The target is a DUF4352 domain-containing protein from Listeria.

Target sequence: MASVSLLVGCSQASTEKQESKKETTKYEKPEVAKYEKQDANNFFLNVEKVESAKSKGDKTKVIVTMSMKNNSSETQDIGAIDFEMKAGDKTYDVDPNSIAFGQPVKAGETLKGDVTFVVPDSVKEAKVMYKPQKESLAEWTIKIQ

Starting minibinder sequence: NDEQRLTFLRFVLRKALAQGYSERLIRLIRDAIAAIEAGAPDAERVYREYWRELKEELKRERQ

This is the structural model for those sequences.
């Protein structure tokens, strides 16, 4: 029970629907939940940062910076086209005009790379998925400004 | 830059061979690598053609 002394803040977990969000803008950093590390395909995967920028024609460019540690004993490939973005019932592939990464990662090494998507300005929330084949093995819900 | 594109293309080539992507896409990947390595004046057009075919292959995989 010693750790319970910090629970004073947890009472607001259920009050997400109120003014506390609009008032503080976006100073708050989500806990681990927004950027939860995921273990998939023997990679430790972490979303380090999500940035957005206006693009042409009512579109938004979303840049997801991934950290990908190979936690296996073998060299493994990973690259930008292993990731997809889903918003509603639509799926978006990596932006072909971006600089896409893809390479082998030696055992125990970490690769850092950007996965870039272009989505309509109306998209405010999306799911980034690690999907090296047909199955989604890891997912992150992100908010897009 | 060309070095990053070549690294990416070589990754996609390995993925294409391992997962049985179409022979047309595999040829376009190899053509794009060759064009970039040679500094060909049409390397950008070849790269765009490769991306177009890659998108079609990924759509096929999702269905």
């Amino acid at each position: 029970m010693a750790s319970v002394s910090l629970l004073v803040g947890c009472s607001q977990a259920s009050t997400e629907k109120q003014e506390s969000k609009k008032e503080t803008t976006k100073y708050e950093k989500p806990e681990v939940a927004k950027y939860e590390k995921q273990d998939a395909n023997n990679f430790f995967l972490n979303v380090e940062k999500v940035e957005s920028a206006k693009s042409k024609g009512d579109k938004t460019k979303v840049i997801v910076t991934m950290s990908m540690k190979n936690n296996s004993s073998e060299t493994q490939d990973i690259g930008a086209i292993d990731f997809e973005m889903k918003a509603g019932d639509k799926t978006y592939d990596v932006d072909p005009n971006s600089i896409a990464f893809g390479q082998p990662v030696k055992a125990g090494e970490t690769l850092k790379g950007d996965v870039t998507f272009v989505v309509p300005d109306s998209v405010k929330e999306a799911k980034v998925m690690y999907k090296p084949q047909k199955e989604s093995l890891a997912e992150w819900t992100i908010k897009i400004q | 830059n060309d070095e990053q594109r070549l690294t990416f293309l070589r990754f996609v080539l390995r993925k294409a061979l391992a997962q049985g992507y179409s022979e047309r896409l595999i040829r376009l990947i190899r053509d794009a690598i060759a064009a970039i390595e040679a500094g060909a004046p049409d390397a950008e057009r070849v790269y765009r053609e490769y991306w177009r075919e890659l998108k079609e292959e990924l759509k096929r995989e999702r269905q």

Every structure and outcome here is computed, with a prediction rather than an experiment deciding how each mutation fares.

## Round 1: position 11

Does F11->L reduce predicted binding to the target? Yes, sharply. F11, in the binder's first helix, lies against the target's D77, I78, G79, I81 and G102. With leucine, the binder can no longer be placed reliably. Glycines leave the backbone exposed, and a flat aromatic ring probably covers such a surface better than a smaller, branched side chain. The starting design remains the current lead.

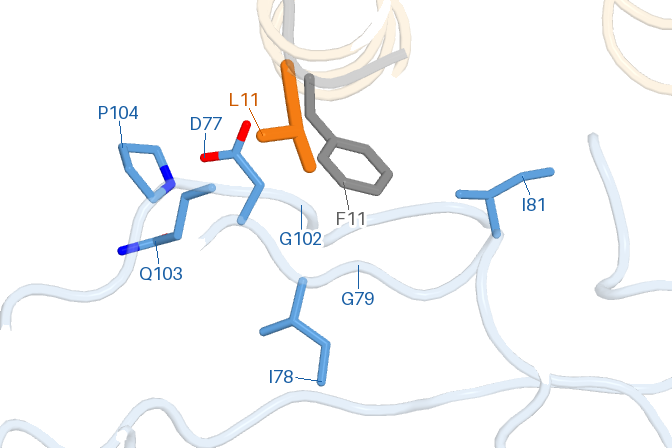
F11->L beside target D77, I78, G79, I81 and G102, with the old side chain gray, the new one orange and target residues blue. Only one of the repeated predictions is pictured each time, with dashes for its possible hydrogen bonds; the text follows the consensus of the predictions, so the two can differ.

## Round 2: position 15

What consequence does K15->R have for predicted binding? It becomes much weaker. The binder's K15, in helix 1, rests against target I81, forms a salt bridge with D82 and hydrogen-bonds to the backbone of P132. Arginine keeps only the salt bridge, and the binder shifts.

Binder R5, F11 and Y47 pick up contacts with target N97, Q103 and P96, respectively, but R14 loses its salt bridge to target D77. Arginine's broad tip may not fit where lysine's compact one does, so K15 stays.

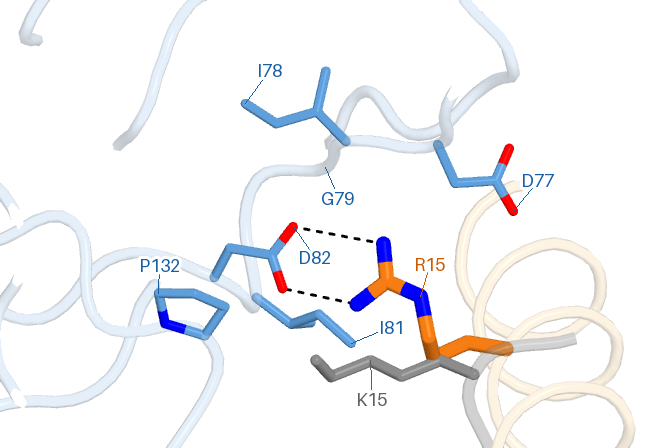
K15->R near target I81, D82 and P132.

## Round 3: position 14

Which direction does predicted binding move with R14->H? Steeply downward. The binder's R14 reaches from helix 1 to make a salt bridge with target D77, and the histidine variant yields no trustworthy complex. Histidine is shorter and mostly uncharged at neutral pH, so it is probably a poor partner for that aspartate. The mutation is dropped.

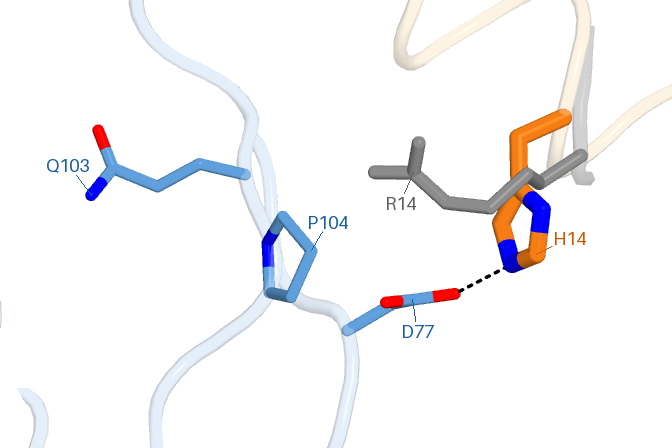
R14->H with target D77, Q103 and P104.

## Round 4: position 4

Is binding preserved, improved, or reduced following Q4->R? Reduced, according to the prediction. Q4, near the start of the binder's first helix, only grazes I99 in a target loop, whereas arginine settles against it. The closer contact does not explain the loss, though a charge beside a hydrophobic residue may be unwelcome. Q4 stays.

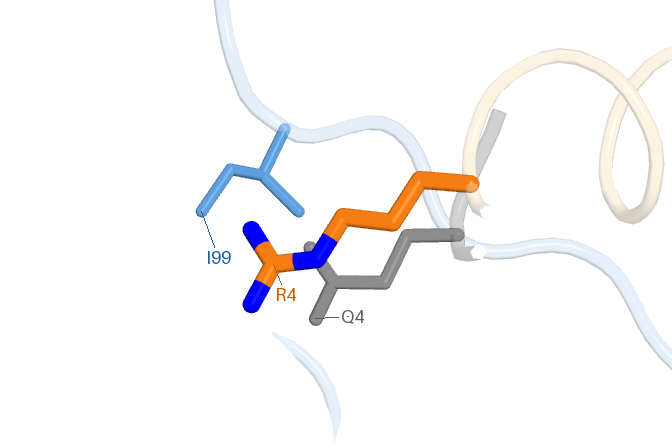
Q4->R next to target I99.

## Round 5: position 58

Does L58->M reduce predicted binding? Yes, by a wide margin. L58, in the binder's third helix, makes only glancing contact with target D93, yet methionine leaves the binder's placement uncertain. So light a contact cannot account for that. Perhaps leucine's shape supports the helix or its neighbours in a way that flexible methionine cannot. The current lead is unchanged.

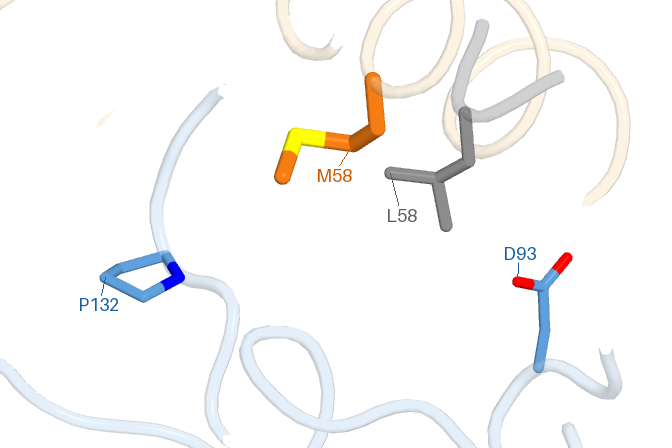
L58->M near target D93 and P132.

## Round 6: position 14

What consequence does R14->L have for modelled binding? It weakens greatly. Leucine suits a helix, but it has no charge with which to replace the binder's salt bridge to target D77, and no dependable binding mode emerges. As with histidine, the likely cost is losing a long, positive side chain opposite an acidic one. R14 is retained.

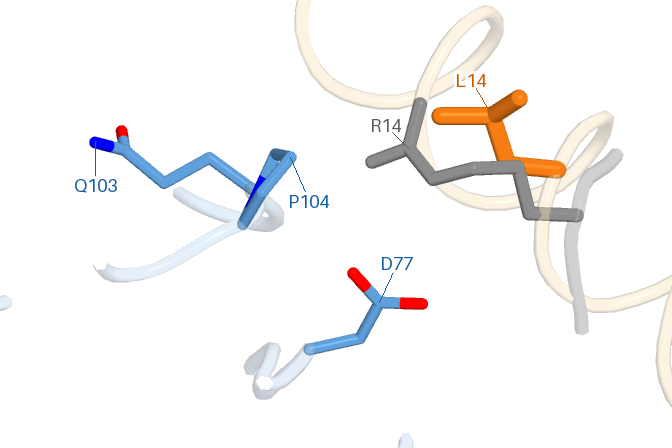
R14->L with target D77, Q103 and P104.

## Round 7: position 19

Which direction does predicted binding move with Q19->K? Downward. Q19, in binder helix 1, hydrogen-bonds to the backbone of target P132, and lysine does too. However, binder K15 loses its own bond to that backbone. Two positive side chains a helical turn apart may compete for the site, while neutral glutamine can share it. Q19 stays.

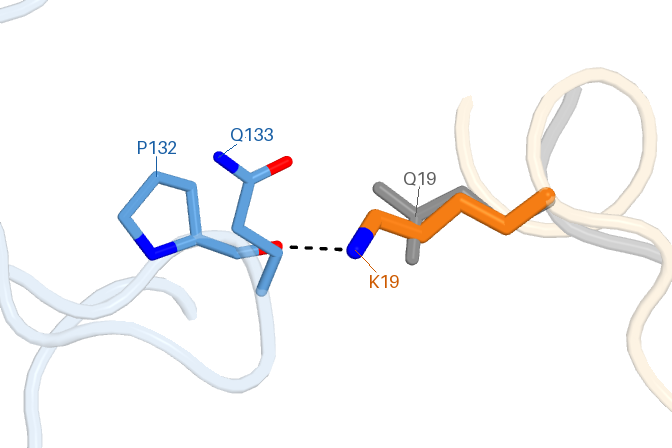
Q19->K beside target P132 and Q133.

## Round 8: position 58

Is predicted binding preserved, improved, or reduced following L58->E? Greatly reduced. The binder's leucine just brushes target D93, and with glutamate the complex becomes uncertain. Repulsion between the acids could contribute, but uncharged methionine also fares badly, so a need for leucine's shape better fits both results. The mutation is discarded.

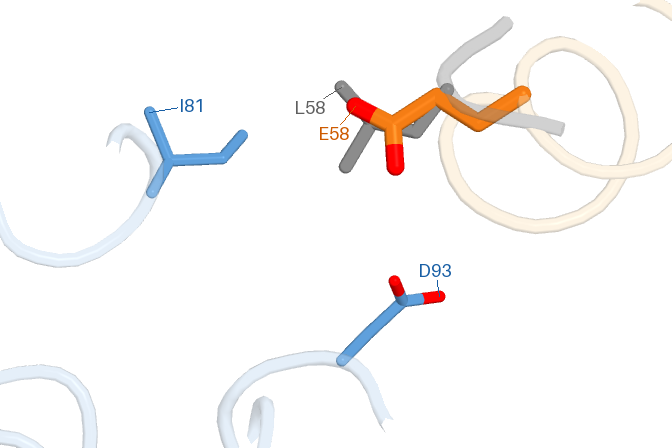
L58->E near target I81 and D93.

## Round 9: position 62

Does R62->S reduce binding? Yes, the predicted drop is large. R62, near the end of binder helix 3, forms a salt bridge with D93 in a target loop. Serine is short and neutral, and the variant finds no convincing position on the target. That salt bridge may anchor this end of the helix, and R62 is kept.

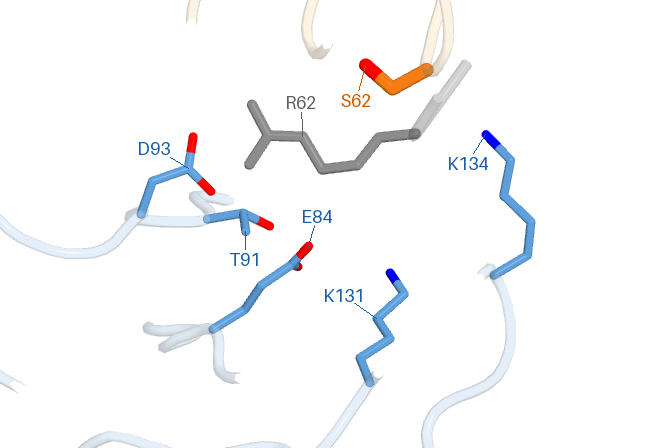
R62->S, overlaid on the earlier design's pose, near target E84, D93 and K131.

## Round 10: position 14

What consequence does R14->K have for predicted binding? It becomes far weaker. Lysine preserves the positive charge that the binder presents to target D77, yet the model cannot dock this variant with any certainty. Charge alone therefore seems insufficient. Taken with histidine and leucine, this suggests that the site needs arginine's reach and its forked, hydrogen-bonding tip. The starting design is still the current lead.

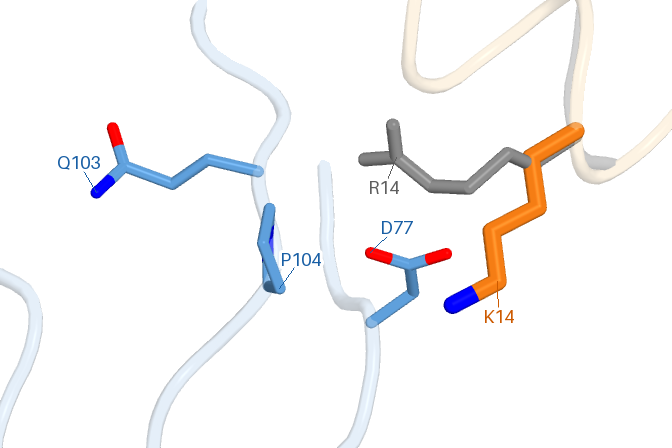
R14->K, overlaid on the earlier design's pose, with target D77, Q103 and P104.

## Round 11: position 18

Which direction does predicted binding move with A18->R? Upward. A18, one turn along binder helix 1 from R14, has no consistent contact with the target. Arginine spans the gap and forms a salt bridge with target D77, while R14 keeps its own. The gain plausibly comes from reinforcing this acidic site without giving up an existing partner. This variant becomes the current lead.

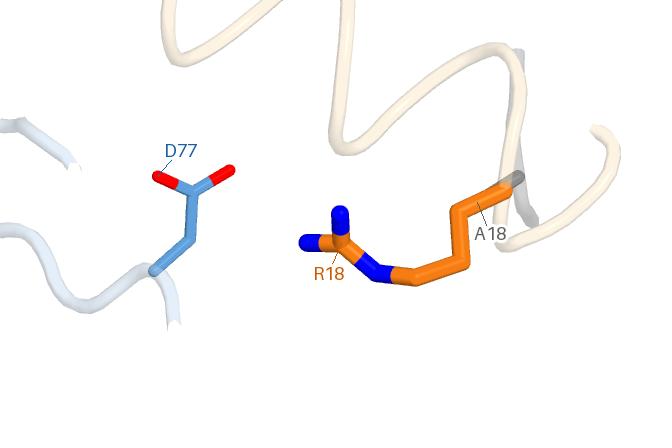
A18->R with target D77.

## Round 12: position 62

Is predicted binding preserved, improved, or reduced following R62->W? Severely reduced. In the current lead, binder R62 pairs with target D93, hydrogen-bonds to the backbones of I81 and K131, and lies against E84 and K131. With tryptophan, no reliable arrangement is found. A rigid, neutral ring offers bulk but probably cannot reproduce that polar network, so R62 remains.

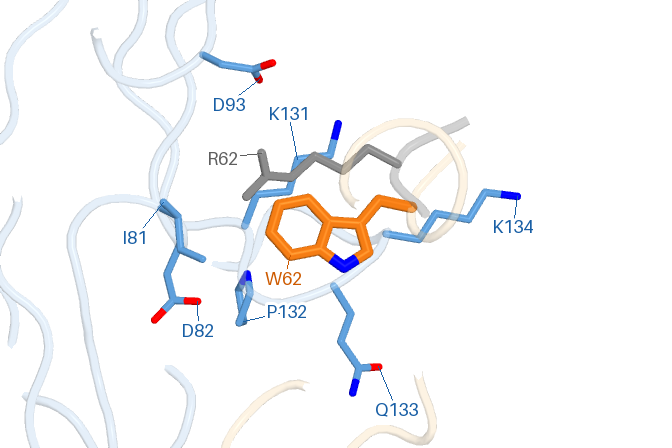
R62->W, overlaid on the earlier design's pose, among target I81, D93 and K131.

## Round 13: position 62

Does R62->L reduce predicted binding? Yes, heavily. Leucine's side chain can supply neither the salt bridge to target D93 nor the hydrogen bonds to the I81 and K131 backbones, and the binder's position is again unresolved. Small polar, aromatic and aliphatic replacements all do poorly, which points to a need for arginine's charge and hydrogen bonding. The current lead stands.

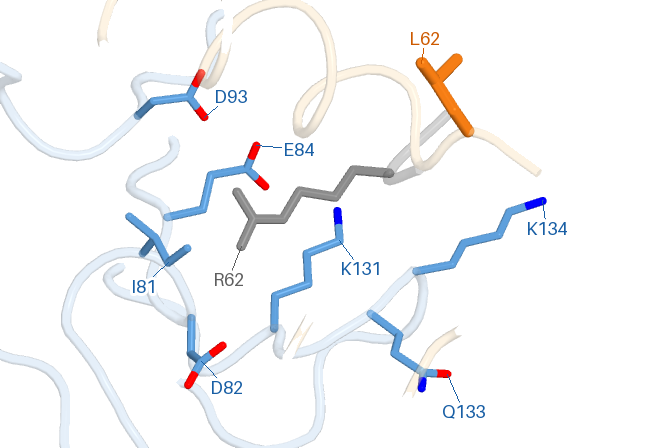
R62->L, overlaid on the earlier design's pose, among target I81, E84, D93 and K131.

## Round 14: position 7

What consequence does T7->V have for computed binding? It becomes weaker. T7, in binder helix 1, lightly touches target G102 and Q103. Valine skims only G102, and the neighbouring binder residue F8 loses contact with target F101. Valine is about the same size but has a methyl in place of the hydroxyl, so that polar group may help seat this part of the helix. T7 stays.

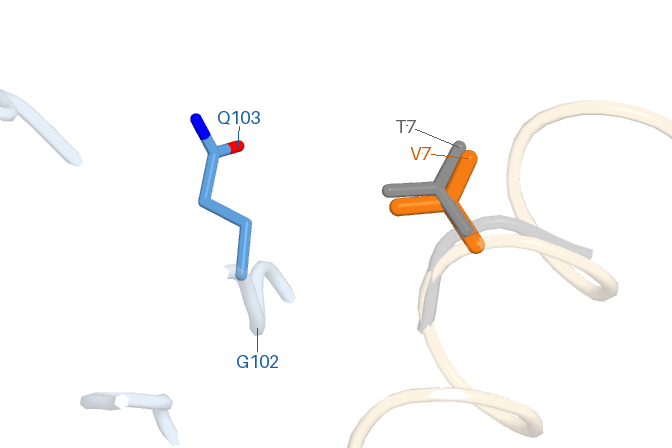
T7->V beside target G102 and Q103.

## Round 15: position 54

Which direction does predicted binding move with L54->I? Far downward. L54, in binder helix 3, presses against target I81, as do binder F8, F11, K15 and W51. With isoleucine, the model no longer settles on a credible complex. Isoleucine has the same volume but branches closer to the backbone, which may spoil the fit in this crowded cluster. L54 is retained.

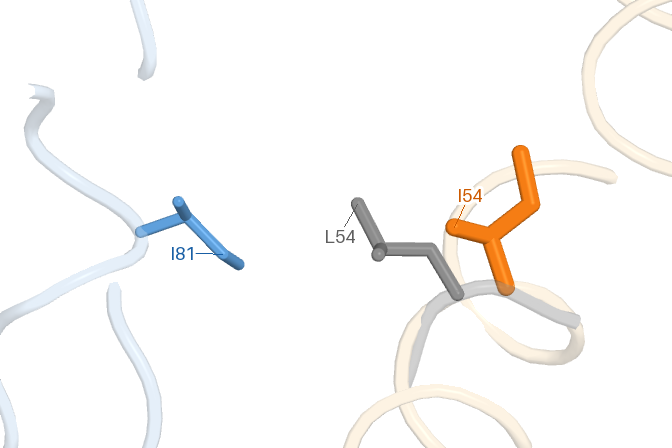
L54->I against target I81.

## Round 16: position 4

Is binding preserved, improved, or reduced following Q4->L? The prediction is a large reduction. Leucine nestles against target I99, which the binder's glutamine hardly reaches. That hydrophobic pairing looks attractive, and the contacts do not explain the result. Since both leucine and arginine close in on I99 and fare worse, charge cannot be the shared cause, and a looser contact may simply suit this edge. Q4 remains.

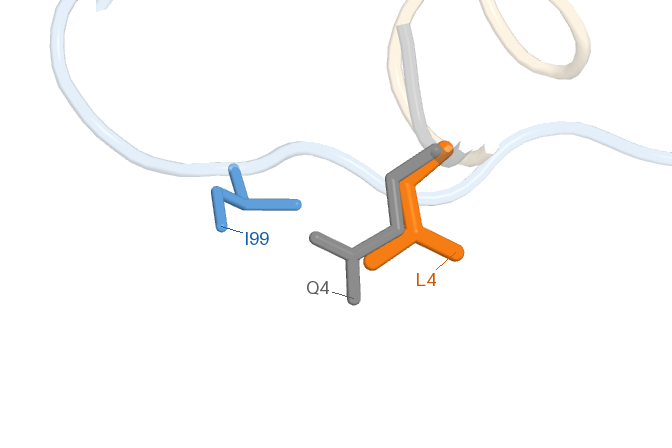
Q4->L next to target I99.

## Round 17: position 55

Does K55->F reduce predicted binding? No, it increases it. K55, in binder helix 3, makes only marginal contact with target D93. Phenylalanine lies against both D93 and P96, although binder V12 loses its contact with target I81. Aromatic rings often pair well with proline, and covering this loop seems to outweigh that loss. The new current lead carries A18->R/K55->F.

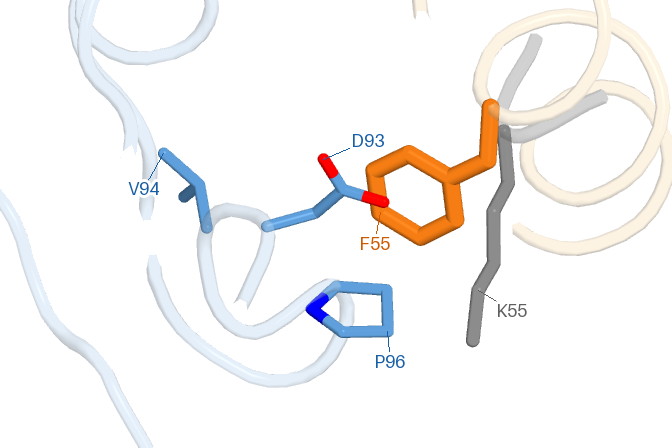
K55->F beside target D93, V94 and P96.

## Round 18: position 9

What consequence does L9->S have for predicted binding? It becomes stronger. Neither leucine nor serine at this position in binder helix 1 makes lasting contact with the target. Elsewhere, binder W51 gains a contact with target A100. The effect is presumably indirect, perhaps because a smaller side chain lets the helices settle differently, though the contacts do not establish this. The mutation joins the current lead.

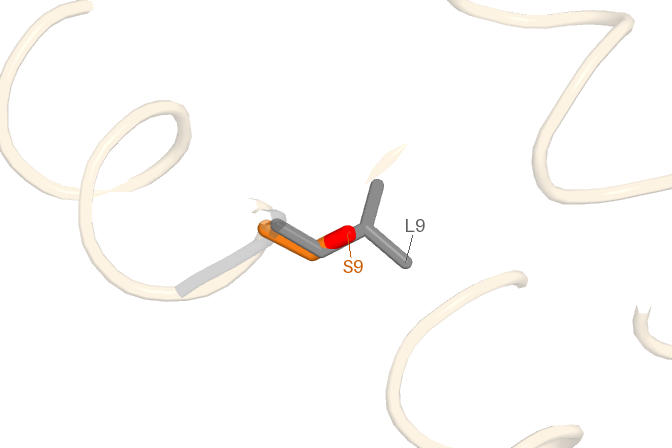
L9->S, with no target residue close enough to be drawn.

## What the target wants

The best design overall carries L9->S/A18->R/K55->F and is predicted to bind far better than the starting design, with a confidently modelled interface.

Final sequence: NDEQRLTFSRFVLRKALRQGYSERLIRLIRDAIAAIEAGAPDAERVYREYWRELFEELKRERQ

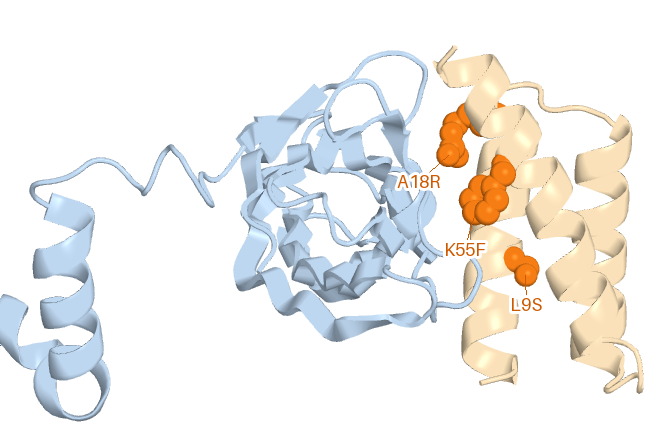
The final complex, with the target pale blue, the binder pale orange and the side chains changed by L9->S/A18->R/K55->F as orange spheres.

The predictions favor a closely fitted hydrophobic core around target I81, built from binder F8, F11, W51 and L54. Position 11 prefers phenylalanine to leucine, and position 54 prefers leucine to isoleucine. F8 and W51, neither of which is varied here, extend the core to target A100, while W51 and the added F55 cover target P96.

Around that core, the predictions favor particular positive side chains facing the target's aspartates: arginines at 14 and 18 for D77, lysine at 15 for D82, and arginine at 62 for D93. The target's backbone matters too, with binder K15 and neutral Q19 bonding to P132, and R62 to I81 and K131. In the final model, binder R48 also bonds to the backbone of target P96, and binder Q19 and E61 rest against target Q133.

The predictions argue against treating similar side chains as interchangeable, including lysine and arginine at 14 and 15. They also disfavor lysine at 19, closer packing on target I99 from position 4, and the replacements tried for lightly touching T7 and L58. The modelled gains come from binder positions 9, 18 and 55, which start with little or no target contact, while the main anchors stay in place.